Substitutions in a minibinder against a bacterial nucleotidyltransferase

Target sequence: MNMPYGLLERDLEHILAAVKSLPEISQLVLFGSRAKGNFKTGSDVDLAIKGAEVNYETALKLAEILNEEKPLPYFFDVVHYEGVTEPRLIEHIDRVGVVLYSKDALRK

Starting binder, 72 residues: MSIEETKEKLRYLLRMYAEHPENADEIRQEIAGVALEFGMPALIYKKMVKLVKNGRLEDAEKLLDEYFKSIQ

Predicted starting complex, target first:
Amino acid sequence: MNMPYGLLERDLEHILAAVKSLPEISQLVLFGSRAKGNFKTGSDVDLAIKGAEVNYETALKLAEILNEEKPLPYFFDVVHYEGVTEPRLIEHIDRVGVVLYSKDALRK
Amino acid sequence: MSIEETKEKLRYLLRMYAEHPENADEIRQEIAGVALEFGMPALIYKKMVKLVKNGRLEDAEKLLDEYFKSIQ
Repeated sequence: MNMPYGLLERDLEHILAAVKSLPEISQLVLFGSRAKGNFKTGSDVDLAIKGAEVNYETALKLAEILNEEKPLPYFFDVVHYEGVTEPRLIEHIDRVGVVLYSKDALRK
Repeated sequence: MSIEETKEKLRYLLRMYAEHPENADEIRQEIAGVALEFGMPALIYKKMVKLVKNGRLEDAEKLLDEYFKSIQ
């Protein structure tokens, strides 16, 4: 069973499908303990979303889909990257973040 | 961890989750870890967490008890 970052490949497909259902999201970034590789079984999946039209409601919608609607065994924490003001969090995401999805990857 | 030890650990964690909002994220993650390692269905432990978050600790403990009765 392939479990990069402690995430089942099937579950990652569900995560990506949820992200694509919100077309304003241009990039999905994994951060936190799973991105660093020091996570525990119950650790959150920490996600940052980027996009010119992304806002706080976008992050809340994605979190609701992943936590409430999808049958996923993880708790998700979703932040709107462009709205983060805490410098240590910004630095952390920039340093350890793993891009899981980029809408324009093929065009760049 | 035995079945009874797992049930009582989850009961303790649910009570701590209700009582310590300052540590809520860490406690919720511990609940998920214990439940996942035991093999509890995600729908069950996520429902317990949601009940406690909504101030319904007694209902979460009832669900816990019902689940463990169902598997014994």

The site on the nucleotidyltransferase has two main parts. One is a polar loop from Thr41 to Asp44. The other runs from helical Leu66, Asn67 and Glu68 through the loop from Lys70 to Tyr74 and on to Phe75 in a strand. All structures and outcomes here are computed rather than measured, so even plausible effects on binding remain predictions.

On binder helix 2, Arg28 and Gln29 meet target Asp44, Leu36 and Glu37 lie against target Thr41, and Ala32 rests on target Phe75. On binder helix 3, Ala42, Tyr45, Lys46 and Val49 gather around target Pro73 and Phe75, while Lys50 forms a salt bridge with target Glu68. Each mutant is made from, and compared with, the best design so far, called the parent sequence. All substitutions are in the binder.

Tyr45Phe is computed to be favorable. The tyrosine on helix 3 hydrogen-bonds to the backbone of target Pro73 and leans on Phe75. Phenylalanine gives up that bond and makes nonpolar contact with both residues. The hydroxyl may not repay the cost of removing it from water at this hydrophobic patch. Phe45 is carried forward.

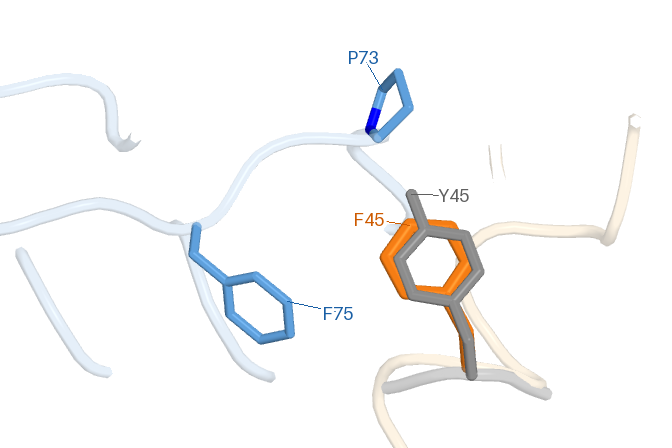
Tyr45Phe beside target Pro73 and Phe75, with the old side chain in gray, the new one in orange and target residues in blue. Throughout, dashed lines are the polar contacts of just the one model drawn; a bond that most other predictions lack is treated as absent in the text.

Leu43Ile underperforms by a wide margin in silico. Leu43, on helix 3, has no persistent contact with the target, yet the mutant cannot be placed reliably on the site. The contacts do not explain this, although a side chain branched at its beta carbon may suit the helix less well.

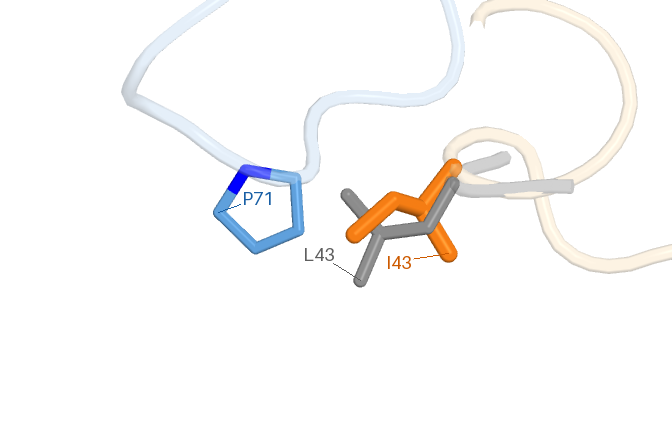
Leu43Ile overlaid on the parent's pose, near target Pro71.

Lys46Trp is computed to be strongly unfavorable. From helix 3, the lysine hydrogen-bonds to the backbone of target Asn67, Leu72 and Tyr74 and lies against Phe75. With tryptophan, no dependable complex emerges. An ammonium group on a flexible chain can serve several carbonyl oxygens at once, which a rigid indole probably cannot.

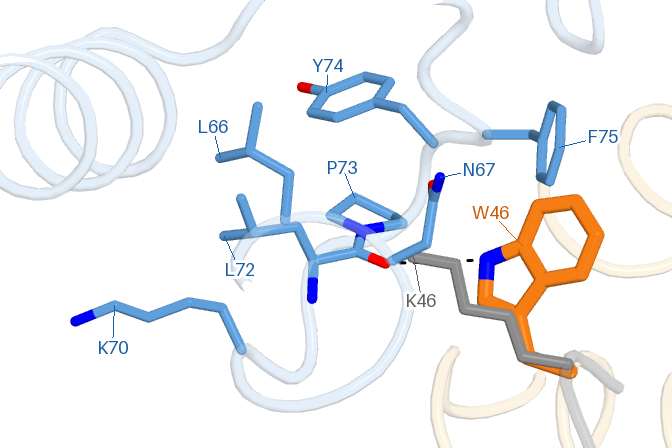
Lys46Trp among target residues including Asn67, Leu72, Tyr74 and Phe75.

Leu36Tyr outperforms the parent sequence in silico. Old and new side chains both reach from helix 2 to target Thr41 and Pro73, so no new partner accounts for the gain. Aromatic rings often sit well against proline, and tyrosine may cover this surface more fully. Tyr36 joins Phe45 in the parent sequence.

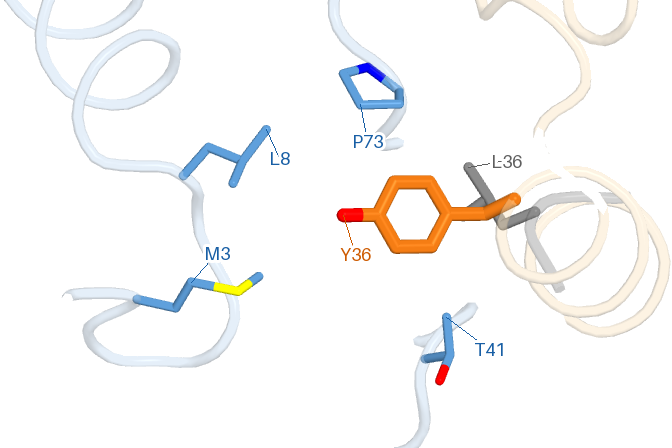
Leu36Tyr with target Met3, Leu8, Thr41 and Pro73.

For Gln29Met, the computed effect is very unfavorable. The glutamine on helix 2 follows target Gly42, Ser43 and Asp44 and hydrogen-bonds to the aspartate. Methionine has similar reach but no donor group, and the mutant's position on the target becomes uncertain. This loop appears to need a polar partner.

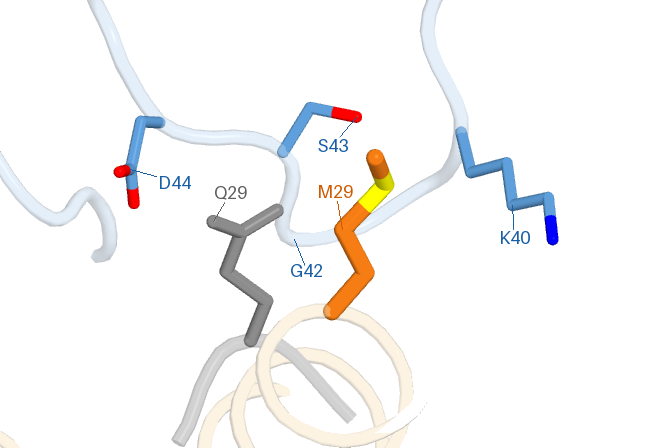
Gln29Met facing target Lys40, Gly42, Ser43 and Asp44.

In silico, Phe45Ile underperforms severely. The phenylalanine spans target Pro73 and Phe75, whereas the isoleucine mutant has no well-defined binding mode. Hydrophobicity alone seems insufficient here, perhaps because a short, beta-branched side chain cannot extend across the patch.

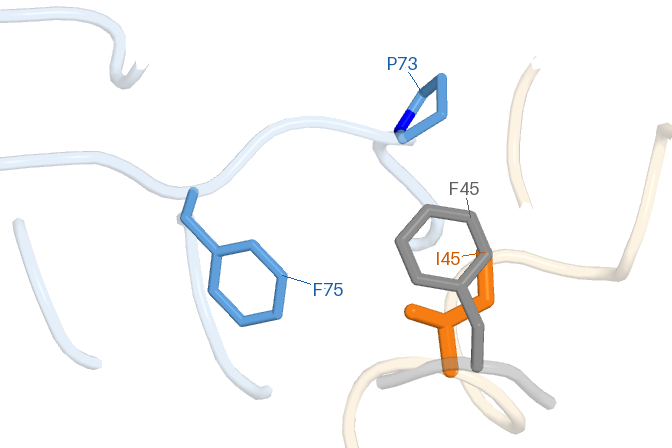
Phe45Ile next to target Pro73 and Phe75.

Ala32Glu is computed to be highly unfavorable. The alanine methyl on helix 2 sits against target Phe75, and with glutamate the docking is no longer trustworthy. A larger, charged group probably fits poorly against the ring, though size and charge are not separated here.

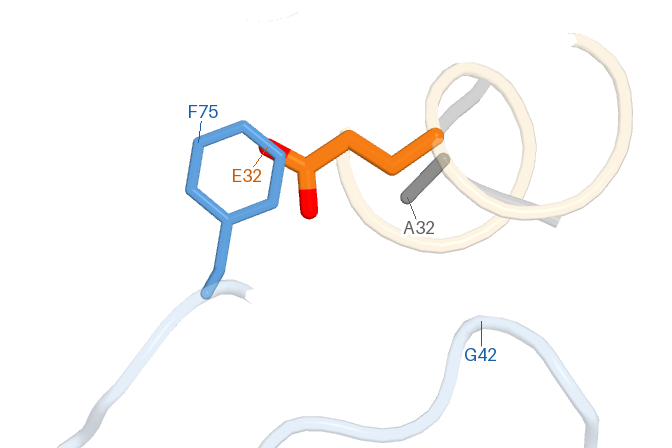
Ala32Glu superimposed on the parent's pose, with target Gly42 and Phe75.

Ala42Met greatly underperforms the parent sequence in silico. Here the alanine on helix 3 nestles against target Pro71, Leu72 and Pro73. The methionine mutant yields no convincing complex, suggesting that a long side chain hinders the close approach of helix and loop.

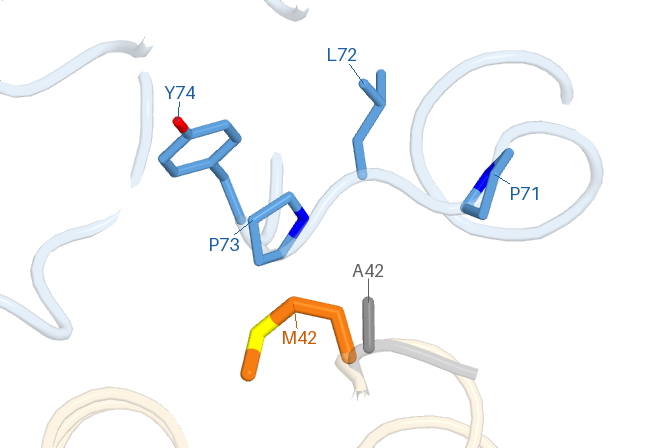
Ala42Met overlaid on the parent's pose, along target Pro71 to Tyr74.

The computed effect of Gly33Asn is large and unfavorable. Gly33, on helix 2, only grazes target Thr41 and Gly42, but asparagine leaves the binder without a reliable placement. The lack of a side chain may be what leaves room for the target loop.

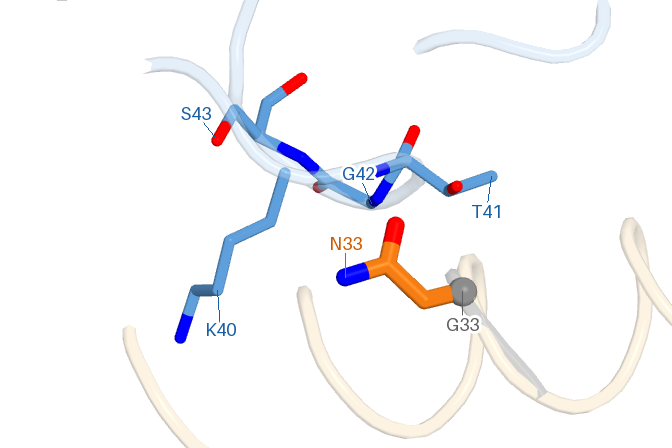
Gly33Asn set on the parent's pose, opposite target Lys40 to Ser43.

Arg28Asn + Gln29Arg + Ala42Met underperforms heavily in silico. The original residues supply the salt bridge and hydrogen bond to target Asp44 and the close fit against target Pro71 to Pro73. The mutant has no credible docked arrangement. Ala42Met is already very costly alone, so this result says little about either substitution on helix 2.

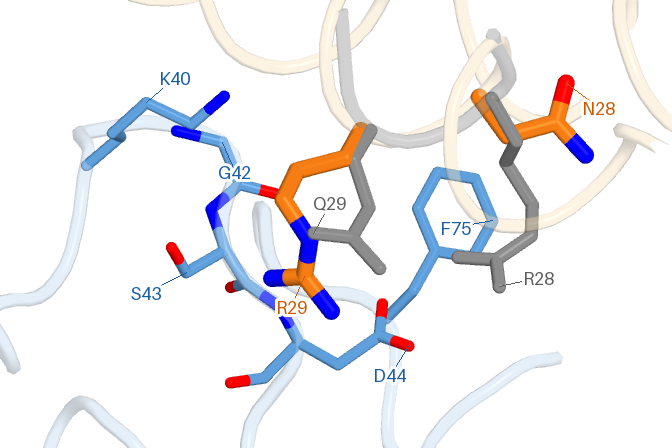
Arg28Asn + Gln29Arg overlaid on the parent's pose, with target Gly42, Ser43, Asp44 and Phe75.

Arg28Met is computed to be sharply unfavorable. Arginine both pairs with target Asp44 and rests against Phe75. Methionine could in principle keep the nonpolar contact, but the binder's location becomes unclear, which points to a role for the positive charge. The parent sequence still carries just Tyr45Phe and Leu36Tyr.

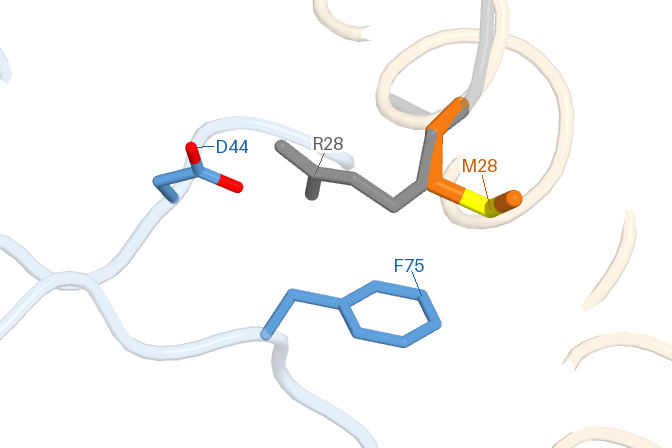
Arg28Met superimposed on the parent's pose, beside target Asp44 and Phe75.

Glu37Leu + Ala42Pro + Phe45Met outperforms the parent sequence in silico. On helix 2, Leu37 stays against target Thr41 without the glutamate's hydrogen bond. On helix 3, Pro42 keeps the contacts with target Pro71, Leu72 and Pro73, and Met45 keeps those with target Pro73 and Phe75. Binder Lys46 also gains packing against target Asn67. Proline is compact and often suits the start of a helix, while flexible methionine may reach where isoleucine cannot. No mutant isolates these substitutions, so the gain belongs to the set, and all three are carried forward.

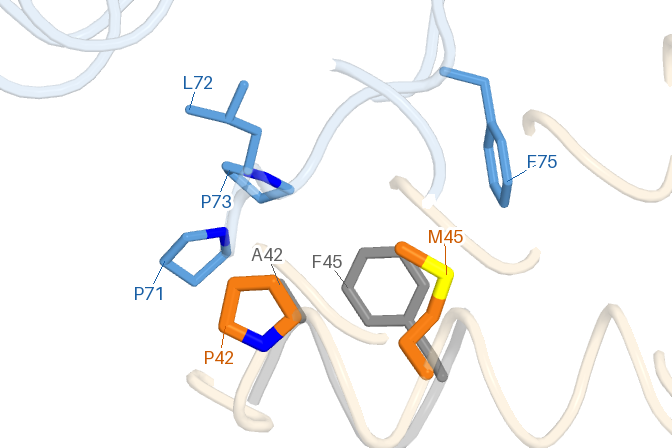
Ala42Pro + Phe45Met with target Pro71, Leu72, Pro73 and Phe75.

Gln29Asn is computed to be unfavorable. The shorter amide still hydrogen-bonds to target Asp44 and touches Gly42, but it loses the packing along Ser43 and Asp44. Glutamine's length therefore seems to matter alongside its polar tip.

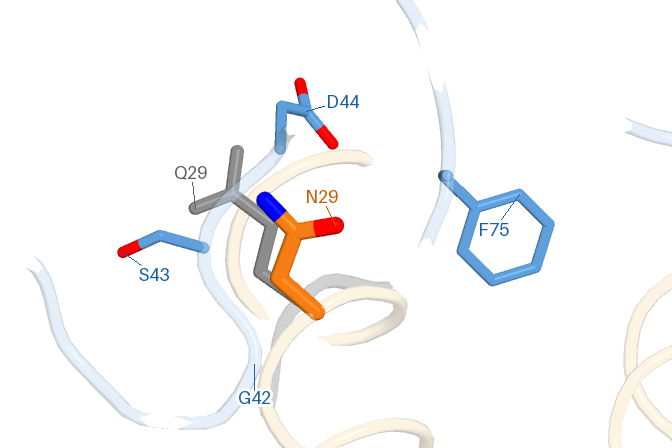
Gln29Asn with target Gly42, Ser43, Asp44 and Phe75.

Leu43Phe is about neutral in silico. In the current parent sequence, Leu43 touches target Pro71, and phenylalanine makes no lasting contact in its place. That interaction appears to contribute little, and leucine is retained.

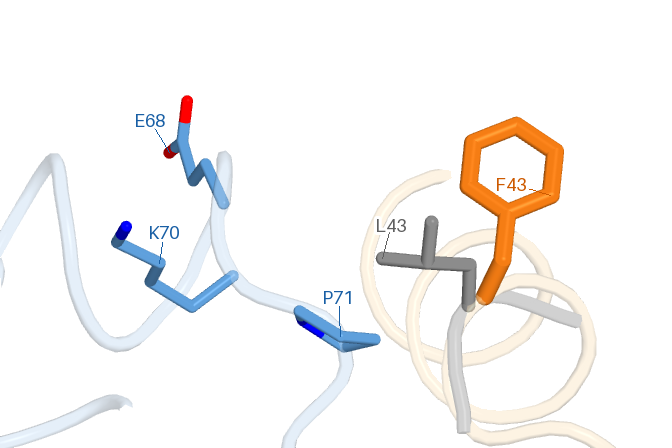
Leu43Phe near target Glu68, Lys70 and Pro71.

Pro42Trp underperforms in silico. Tryptophan keeps contact with target Pro71 and Pro73 but trades Leu72 for Lys70. Binder Leu43 also leaves target Pro71, and binder Lys46 loses its hydrogen bond to the backbone of target Leu66. Bulk at position 42 probably disturbs the seating of helix 3, consistent with Ala42Met.

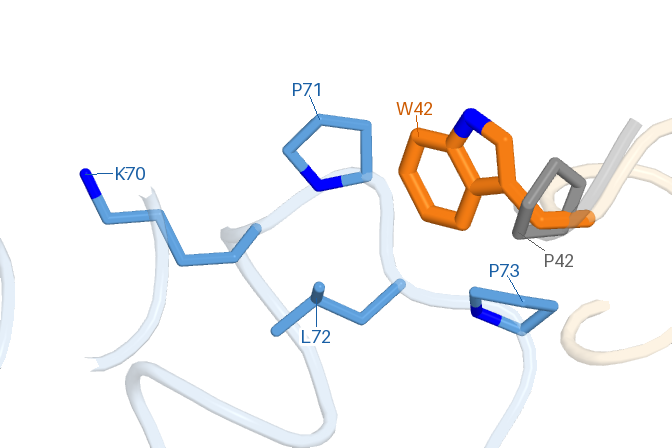
Pro42Trp against target Lys70, Pro71, Leu72 and Pro73.

With Arg28Ile, the computed result is strongly unfavorable. Isoleucine cannot replace the salt bridge to target Asp44 and may be too short to reach Phe75, and no reliable complex is obtained. As with methionine, a purely hydrophobic residue looks like a poor substitute for this arginine.

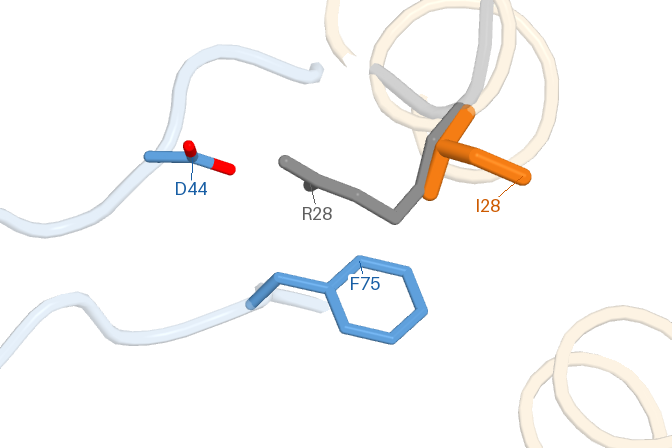
Arg28Ile set on the parent's pose, with target Asp44 and Phe75.

Met16Glu + Asn23Tyr + Gln29Gly underperforms by a large margin in silico. Binder positions 16, on helix 1, and 23, in a loop, make no sustained target contact before or after. Gly29 merely brushes target Gly42, giving up glutamine's packing and its hydrogen bond to Asp44. Binder Arg28 gains a salt bridge with target Asp77, but binder Asp25 now lies near the like charge of target Asp44, and binder Lys46 loses its backbone hydrogen bond to target Asn67. Losing Gln29 is a plausible cause given the single mutants there, although the other two substitutions may contribute.

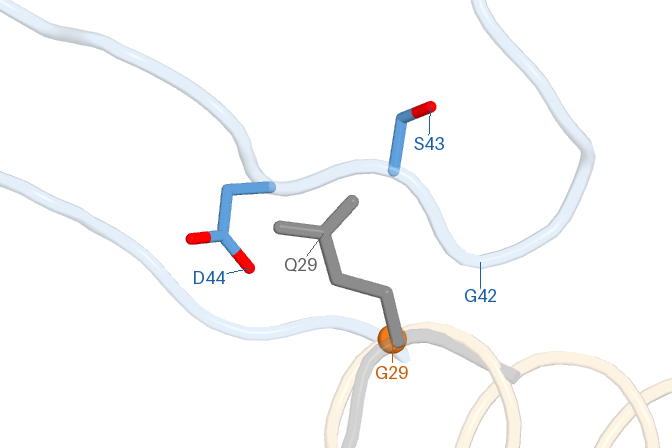
Gln29Gly opposite target Gly42, Ser43 and Asp44.

The best design overall differs from the start by Leu36Tyr + Glu37Leu + Ala42Pro + Tyr45Met. It far outperforms the starting binder in silico, and its interface is predicted with confidence.

Final binder: MSIEETKEKLRYLLRMYAEHPENADEIRQEIAGVAYLFGMPPLIMKKMVKLVKNGRLEDAEKLLDEYFKSIQ

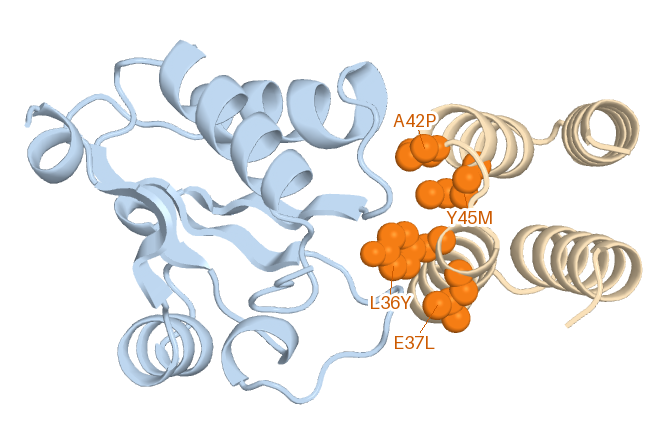
The whole final complex, with the target in pale blue, the binder in pale orange and side chains that differ from the start as orange spheres.

Against this target, the predictions favor a binder that keeps its polar anchors. Arg28 supplies a long, positive side chain for target Asp44, Gln29 lays a full-length amide along target Gly42 to Asp44, and Lys46 donates hydrogen bonds to the backbone of target Leu66, Asn67, Leu72 and Tyr74. Binder Val49 on target Phe75 and binder Lys50 paired with target Glu68 are also part of the interface, though neither is varied.

Around these anchors, the predictions favor closely fitted packing: tyrosine at binder position 36 over target Thr41 and Pro73, a compact residue at 42, and phenylalanine or methionine at 45 across target Pro73 and Phe75. Leu37, Pro42 and Met45 are supported only as a combination. The predictions argue against hydrophobic replacements for the polar anchors, a shorter side chain at 29, bulk at 42, isoleucine at 43 or 45, and larger polar residues in place of Ala32 or Gly33.